# A helical minibinder against a Rhodococcus anti-sigma-factor antagonist

The starting design was a 94-residue minibinder that laid its fourth helix across the target, an anti-sigma-factor antagonist from Rhodococcus. All structures and changes in binding described here were predicted by computation, and none was measured.

Target sequence: MTVPQRIAAQVDSVPSGWSARPIRSDIPAERAVGAEFSAQKIEPDLVWIDVRGEIDIRNAHALHAFTHRQLEESIRMVVDLGAVEFFGAAGLSVFDDLDERARALNVRWALLSGRPVERLLRVADEAIAAKACKTREAALAAVAPVT

Starting binder sequence: GKKKKRKKVKKLLKEAKKLSKKNKDKELKKFVKAFEKTLPKLLKKNVEEALEKLAEKAGKNRKLIKIIALLIQILEDDVADFDFEEELKNIFEQ

The two are predicted to dock like this:
């Protein structure tokens, strides 16, 4: 690692506008067609993912990628879908894949459901329905540290 | 309104039927037959009973569960016209 070249590349490769923020506490919003995703570490080992807009085939892949990136960097995670205005069938696969990966990584996770998501939970896998919480407090309890 | 929802439900069934022929999928064919049989209940007043019967027929088949999810969204979601035909196509292109 040559210090002058890598320092310059380091500055150029990281967005200057957010580099002063704590790592993973202020993860920048990611925009997709019709939706926006953001994440915040609300405790050192707990990431809270906020999803807004409409989830459908235009953006389910982006939601999948965003949530899996956060999953690999924390041992507790909440996916907050309370502000989602529409949640399509394409989004159901995100939950199944997320649960499978979370089990493999021993990550505790929950989803905070809003009305559009709750309608689909009636047909979701029982394991996924069990991850659904209706309030912030219930979601925090579901992912509380084991002691 | 109700007329739009009825047309969308019938269209979803028609497209699922086309996919069952294209894919030679035995479980999809059985599901489509159940869908056709429950259509009167879906269009009138026994929607929840009809959805439960379709869920039983789908079992743990994730593609069929997604078709039921589309049906629920057509029947119960008032949010803007979503492209359920493109969503259906996507289910079977994975």
């Amino acid at each position: 690692m040559t210090v002058p070249q890598r320092i310059a590349a380091q500055v150029d490769s990281v967005p200057s506008g957010w580099s002063a923020r704590p790592i993973r506490s202020d993860i920048p919003a990611e925009r997709a067609v019709g939706a926006e995703f953001s994440a915040q570490k609300i405790e050192p080992d707990l990431v809270w993912i906020d999803v807004r807009g409409e989830i459908d085939i235009r953006n389910a892949h982006a939601l999948h990628a965003f949530t899996h990136r956060q999953l690999e960097e924390s041992i507790r995670m909440v996916v907050d879908l309370g502000a989602v205005e529409f949640f399509g069938a394409a989004g159901l696969s995100v939950f199944d894949d997320l649960d499978e990966r979370a089990r493999a990584l021993n990550v505790r996770w929950a989803l905070l459901s809003g009305r559009p998501v709750e309608r689909l939970l009636r047909v979701a896998d029982e394991a996924i329905a069990a991850k659904a919480c209706k309030t912030r407090e219930a979601a925090l309890a579901a992912v509380a540290p084991v002691t | 309104g109700k007329k739009k929802k009825r047309k969308k439900v019938k269209k979803l069934l028609k497209e699922a039927k086309k996919l069952s022929k294209k894919n030679k999928d035995k479980e999809l064919k059985k599901f489509v037959k159940a869908f056709e049989k429950t259509l009167p209940k879906l269009l009138k007043k026994n929607v929840e009973e009809a959805l439960e019967k379709l869920a039983e027929k789908a079992g743990k088949n994730r593609k069929l569960i997604k078709i039921i999810a589309l049906l629920i969204q057509i029947l119960e979601d008032d949010v803007a016209d979503f492209d359920f035909e493109e969503e259906l196509k996507n289910i079977f292109e994975q």

Along helix 4, binder Ile65, Ile68, Ala69, Leu70 and Ile72 covered a largely nonpolar patch around target Ala89, Leu120 and Val123. At its margins, binder Arg62 paired with target Asp96, and binder Glu48 and Glu76 with target Arg122. The loop after helix 4 rested on target Phe86, and helix 5 on target Ile57. Each variant was made from the best design so far, called the template.

## Helix 5 and the target's Ile57

The first variant combined I68Y, E87Y and N90F. Binder Ile68 had rested on target Val123, and binder Glu87 and Asn90 on target Ile57. Binding was expected to be weaker than the template's, and the starting design was retained. No reliable bound arrangement emerged. The aromatic rings may have crowded the interface, though none could be blamed individually.

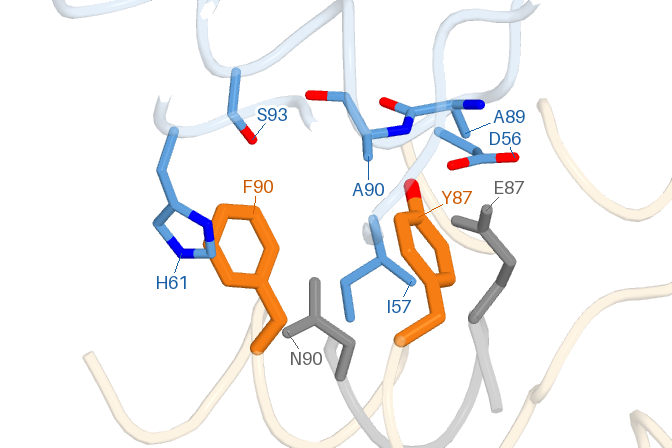
E87Y and N90F near target Ile57, Ala89 and Ala90, with old side chains gray, new ones orange and target residues blue. Here and below, any dashes link polar atoms that lie close in one sampled model; the discussion ignores those that don't recur across predictions.

L13Y, D77G and N90D came next. Of the original residues, only Asn90 had steadily touched the target, at Ile57. This variant was the stronger predicted binder and became the template. Binder Asp90 stayed on target Ile57, Tyr13 made no lasting contact, and Gly77 grazed target Arg119, which gained a hydrogen bond to the backbone of binder Glu76. Glycine may have let the end of helix 4 adjust, but its contribution was not isolated.

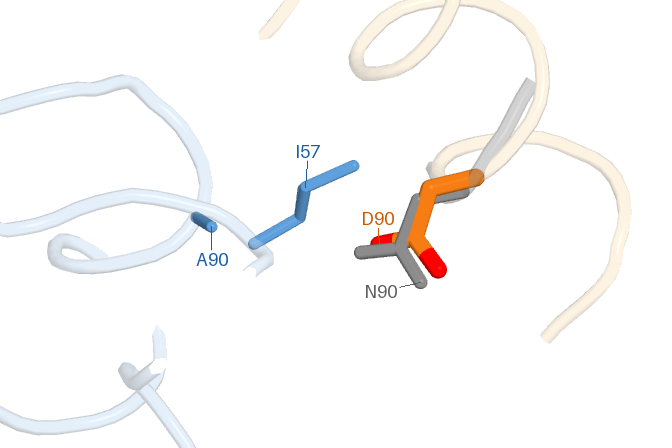
N90D beside target Ile57 and Ala90.

## Helix 4 and its neighbours

Q73N shortened a binder glutamine that had lain against target Phe86 and Gly88 and hydrogen-bonded to the backbone of target Phe87. Following this substitution, the design was predicted to bind far more strongly, and it was carried forward. Asn73 kept the Phe86 and Phe87 contacts and added a hydrogen bond to the backbone of target Ala89. Binder Glu87 switched its backbone partner from target Ala89 to Ile57, while binder Ile68 left target Val123. The shorter amide probably fitted closer to the target loop, with less flexibility to surrender on binding.

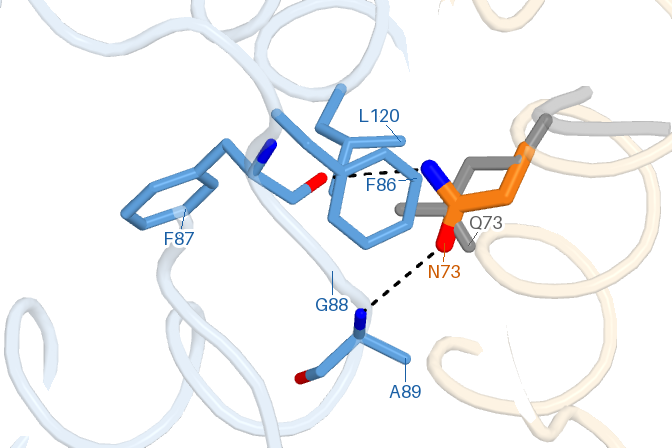
Q73N among target Phe86, Phe87, Gly88 and Ala89.

K22A replaced a helix 1 lysine that had no steady target contact. Binding was expected to be on par with the template's, which stayed in place. Ala22 also made no lasting contact, which probably explained the indifference.

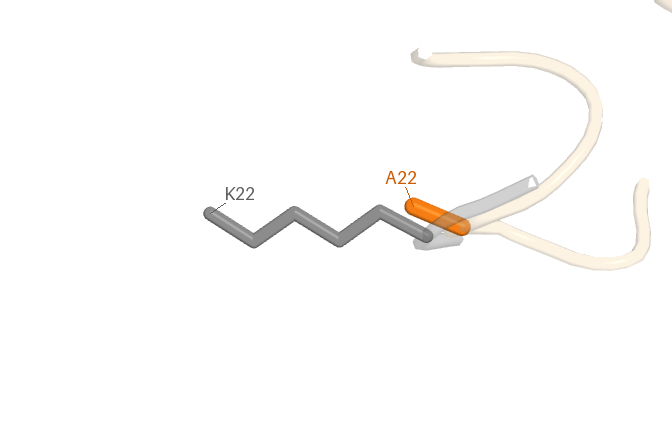
K22A, with no target residue close enough to be drawn.

K7R, A55K and L70I were introduced together. Binder Leu70 had packed against target Ala89, whereas Lys7 and Ala55 had no regular partners. The variant was modelled as the stronger binder and became the template. Lys55 reached from helix 3 to lie on target Val123 and hydrogen-bond to the backbone of target Arg122. Ile70 only brushed target Ala89, and Arg7 remained unengaged. Binder Ile68 returned to target Val123, and binder Glu87 settled on target Gly88, trading its bond to Ile57 for the Ala89 backbone, which binder Asn73 released. Lysine's long nonpolar stem and polar tip offered a plausible, though unisolated, explanation.

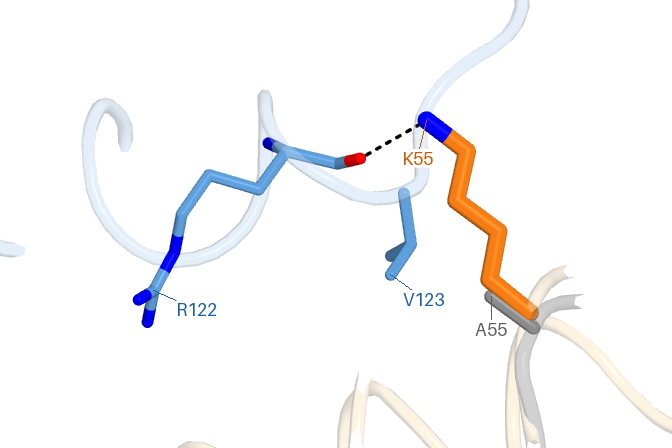
A55K beside target Arg122 and Val123.

R62Q, I68M and D78P altered binder residues that had respectively paired with target Asp96 and Glu100, packed on Val123, and paired with Arg119. Afterwards, the design was predicted to bind about as strongly as before, and the template was kept. Gln62 scarcely reached target Asp96, Met68 held Val123, and Pro78 lay on target Phe86 as binder Val79 withdrew. The lost salt bridges may have been worth little, or were offset by the new packing.

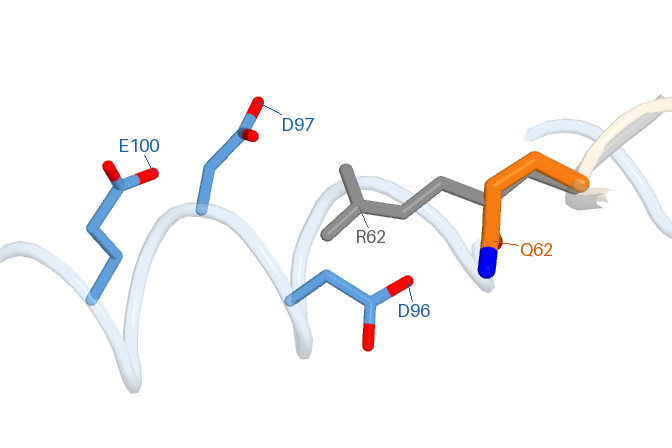
R62Q near target Asp96, Asp97 and Glu100.

Another variant carried K66V, N73I and D78Y. Binder Lys66 had touched target Ala89 and hydrogen-bonded to Ser93, binder Asn73 had engaged target Phe86 and the Phe87 backbone, and binder Asp78 had paired with target Arg119. Binding was expected to be far weaker than the template's, and the variant was dropped. It had no dependable modelled position. Neither valine nor isoleucine can form side-chain hydrogen bonds, so lost polar anchoring was a likely cause, although tyrosine's bulk may have contributed.

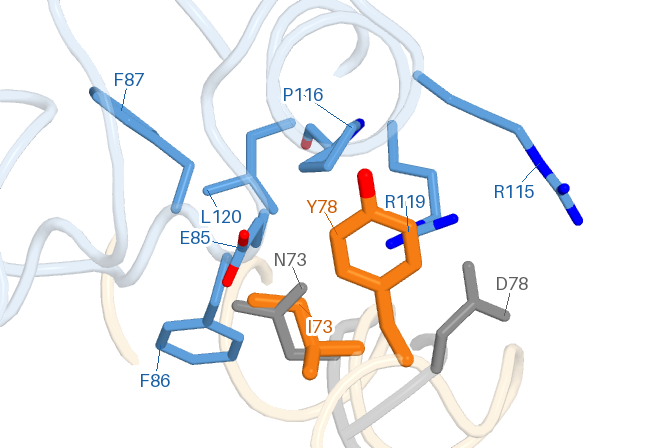
N73I and D78Y laid onto the template's pose, near target Phe86, Phe87 and Arg119.

I68A, E76Q and E86F changed binder residues that had respectively touched target Val123, formed a salt bridge with Arg122, and rested on Ile57. The variant was neither stronger nor weaker in predicted binding, and was not adopted. Ala68 and the binder's new Phe86 kept the same partners, while binder Ile70 settled onto target Ala89. Gln76 hydrogen-bonded to target Arg122 and lay along Arg119, suggesting that a neutral polar group could stand in for the charge.

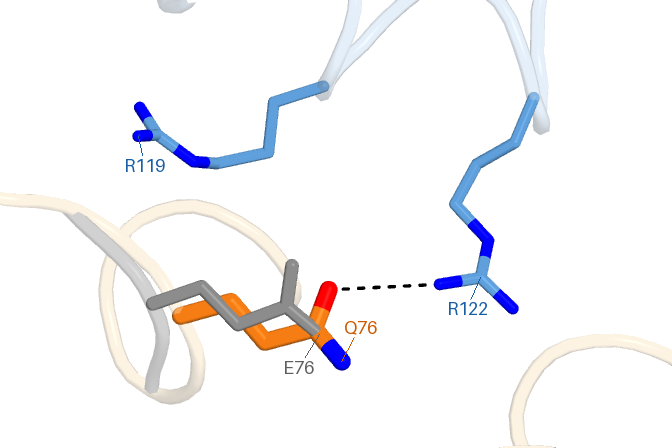
E76Q beside target Arg119 and Arg122.

R62K exchanged the binder arginine that had packed on target Asp96 and paired with both Asp96 and Glu100. Following the exchange, modelled binding was about as strong as before, and the template stood. Lys62 retained only the Asp96 salt bridge, so the link to Glu100 appeared dispensable.

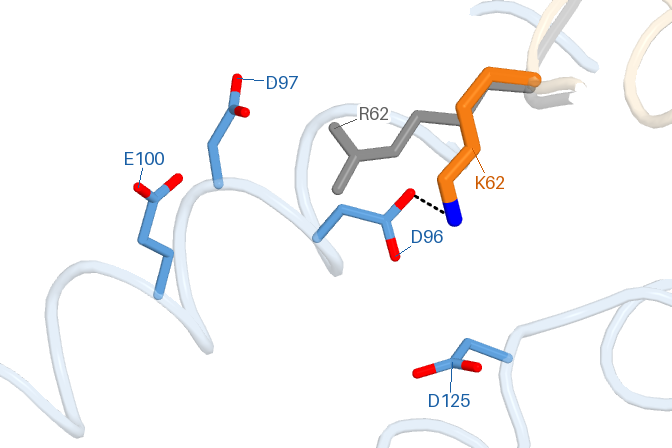
R62K near target Asp96, Asp97, Glu100 and Asp125.

## The target loop from Phe86 to Gly88

E76Y, F82W and E87A were combined. Binder Glu76 had paired with target Arg122, binder Phe82 had packed on target Phe86, and binder Glu87 had rested on target Gly88 while hydrogen-bonding to the Ala89 backbone. Expected binding fell far below the template's, and the variant was discarded. Tyr76 lay on target Arg119, Trp82 moved to target Ile57 and Arg58, and Ala87 lost contact. Binder Lys55 and Asn73 gained contacts, but binder Lys66 left target Ala89 and Ser93, and binder Ala69 left target Leu120. The changes seemed to have unsettled helix 4.

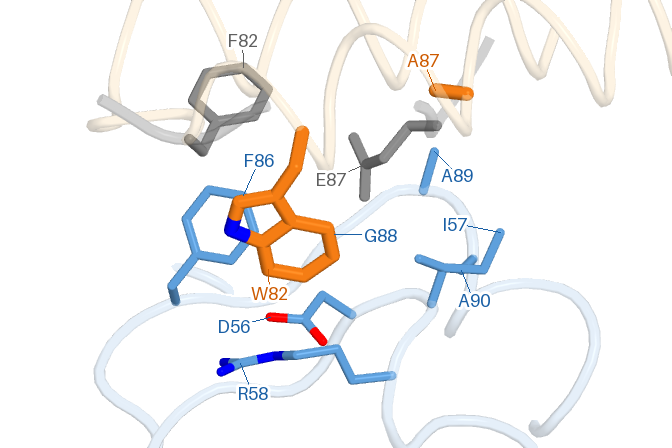
E87A and F82W near target Ile57, Arg58, Phe86 and Ala89.

I68W, E86L and E87M replaced the binder residues lying on target Val123, Ile57 and Gly88, respectively, including the glutamate bonded to the Ala89 backbone. This variant was by far the weaker predicted binder and was set aside. It could not be placed on the target with confidence. Like the first variant, it both put an aromatic ring at position 68 and removed Glu87, so either could have been responsible.

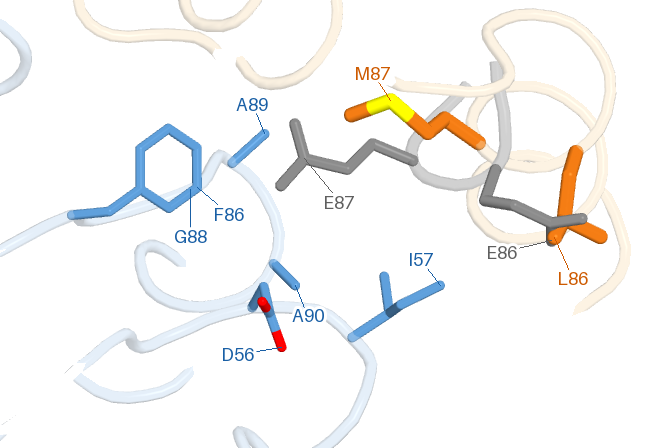
E87M and E86L laid onto the template's pose, near target Ile57, Gly88 and Ala89.

E87G alone removed the binder side chain that had met target Gly88 and the Ala89 backbone. The design was then predicted to bind more weakly, and the template was retained. Gly87 made no steady contact. Binder Lys66, Asp78 and Phe82 lost their links to target Ser93, Arg119 and Phe86, respectively. Binder Glu76 met target Arg119 and binder Phe82 met target Arg58, while binder Asp83 approached the like-charged target Glu54. The carboxylate had probably steadied the wider interface by accepting a backbone hydrogen bond, though glycine may also have loosened helix 5.

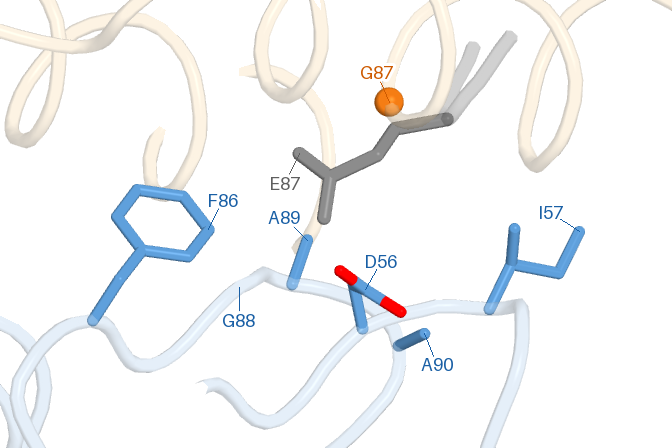
E87G near target Ile57, Gly88, Ala89 and Ala90.

## The outer helices and the charged rim

A16V enlarged a helix 1 residue with no regular target partner. Binding was expected to match the template's, so the substitution was not kept. Val16 likewise stayed clear. Binder Lys60 gained a salt bridge to target Asp125, and binder Glu87 a hydrogen bond to the target Ala90 backbone, without apparent benefit.

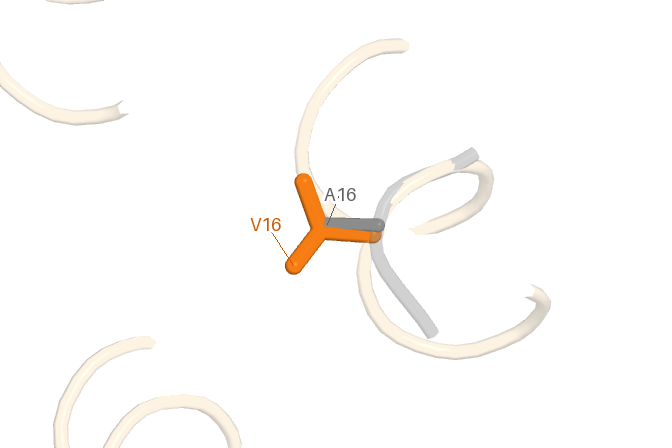
A16V, with no target residue near enough to be drawn.

K8R, E48Q and E93A followed. Binder Glu48 had formed a salt bridge with target Arg122, while Lys8 and Glu93 had no steady contacts. The variant was the stronger binder in the prediction and became the template. Gln48 hydrogen-bonded to target Arg122, and Arg8 and Ala93 remained unengaged. These contacts did not explain the gain, which could not be assigned to any one substitution.

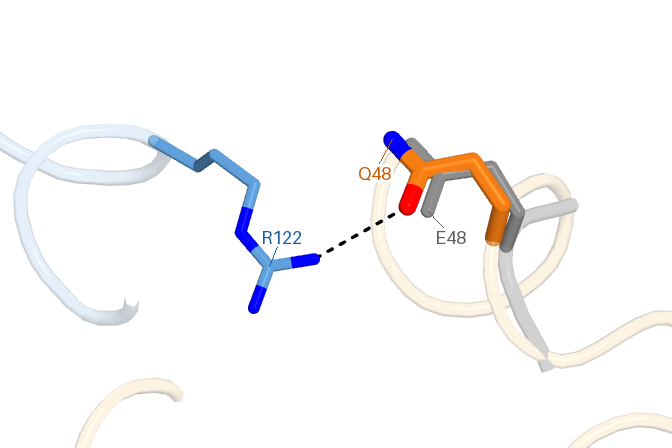
E48Q beside target Arg122.

V9I, R62K and E86A were then combined. Binder Val9 had no lasting contact, Arg62 had paired with target Asp96, and Glu86 had only grazed target Ile57. Following these substitutions, predicted binding was essentially unchanged, and the template remained. Lys62 paired with target Asp96 and Asp125, while binder Lys55 left target Val123, changes that may have cancelled. Ile9 and Ala86 behaved like their predecessors.

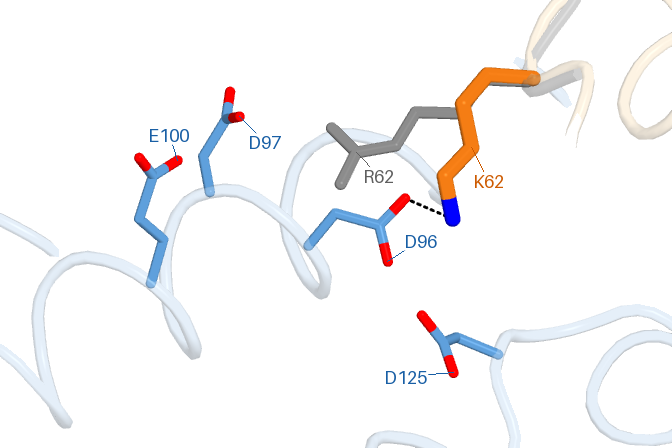
R62K near target Asp96 and Asp125.

R62K was also made alone on this template, where the arginine had packed against and paired with target Asp96. Binding was expected to be on par with the template's, and arginine was kept. Lys62 preserved the salt bridge, again suggesting that either basic residue served.

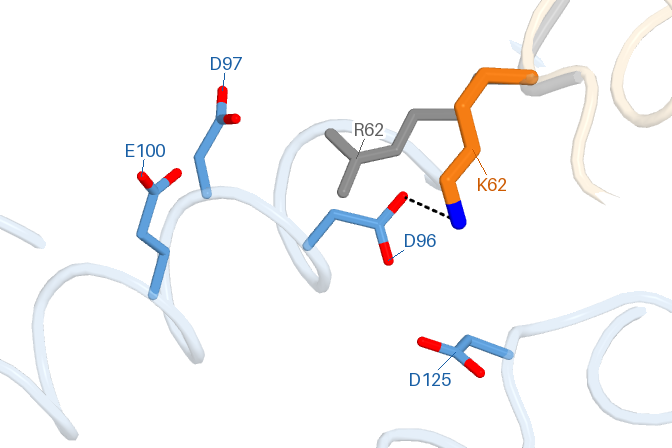
R62K among target Asp96, Asp97, Glu100 and Asp125.

## What the target's surface favored

The best design carried K7R, K8R, L13Y, E48Q, A55K, L70I, Q73N, D77G, N90D and E93A. Its interface was modelled with confidence, and it was predicted to bind far more strongly than the starting design.

Final binder sequence: GKKKKRRRVKKLYKEAKKLSKKNKDKELKKFVKAFEKTLPKLLKKNVQEALEKLKEKAGKNRKLIKIIAILINILEGDVADFDFEEELKDIFAQ

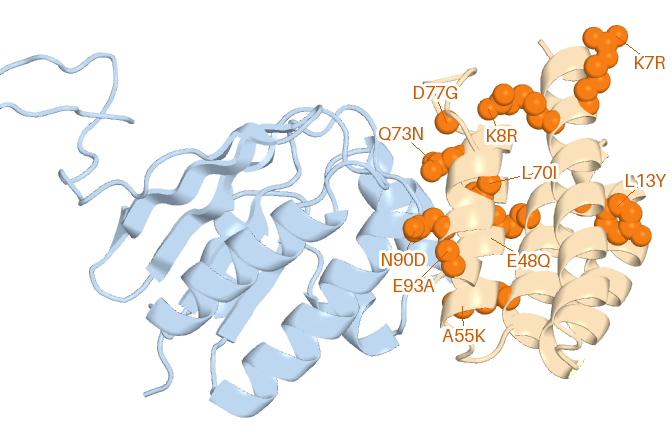
The final complex, with the target pale blue, the binder pale orange and side chains that differ from the start as orange spheres.

The predictions favored an aliphatic face on helix 4, with binder Ile65, Ile68, Ala69 and Ile72 covering target Ala89, Leu120 and Val123, and binder Val79 and Phe82 resting on target Phe86. Beside this packing, they favored side chains that hydrogen-bonded to the target's backbone. The clearest cases, each supported by a single substitution, were the short amide of binder Asn73 at target Phe87 and the carboxylate of binder Glu87 at target Ala89.

Less directly, they supported binder Lys55 at target Arg122 and Val123, and binder Lys66 at target Ser93. The rim was more permissive, accepting arginine or lysine at binder position 62 and, in combined variants, glutamine at 48 or 76. The predictions argued against replacing binder Glu87 and, with less certainty because other substitutions came alongside, against a nonpolar residue at 73 or large aromatic rings at 68.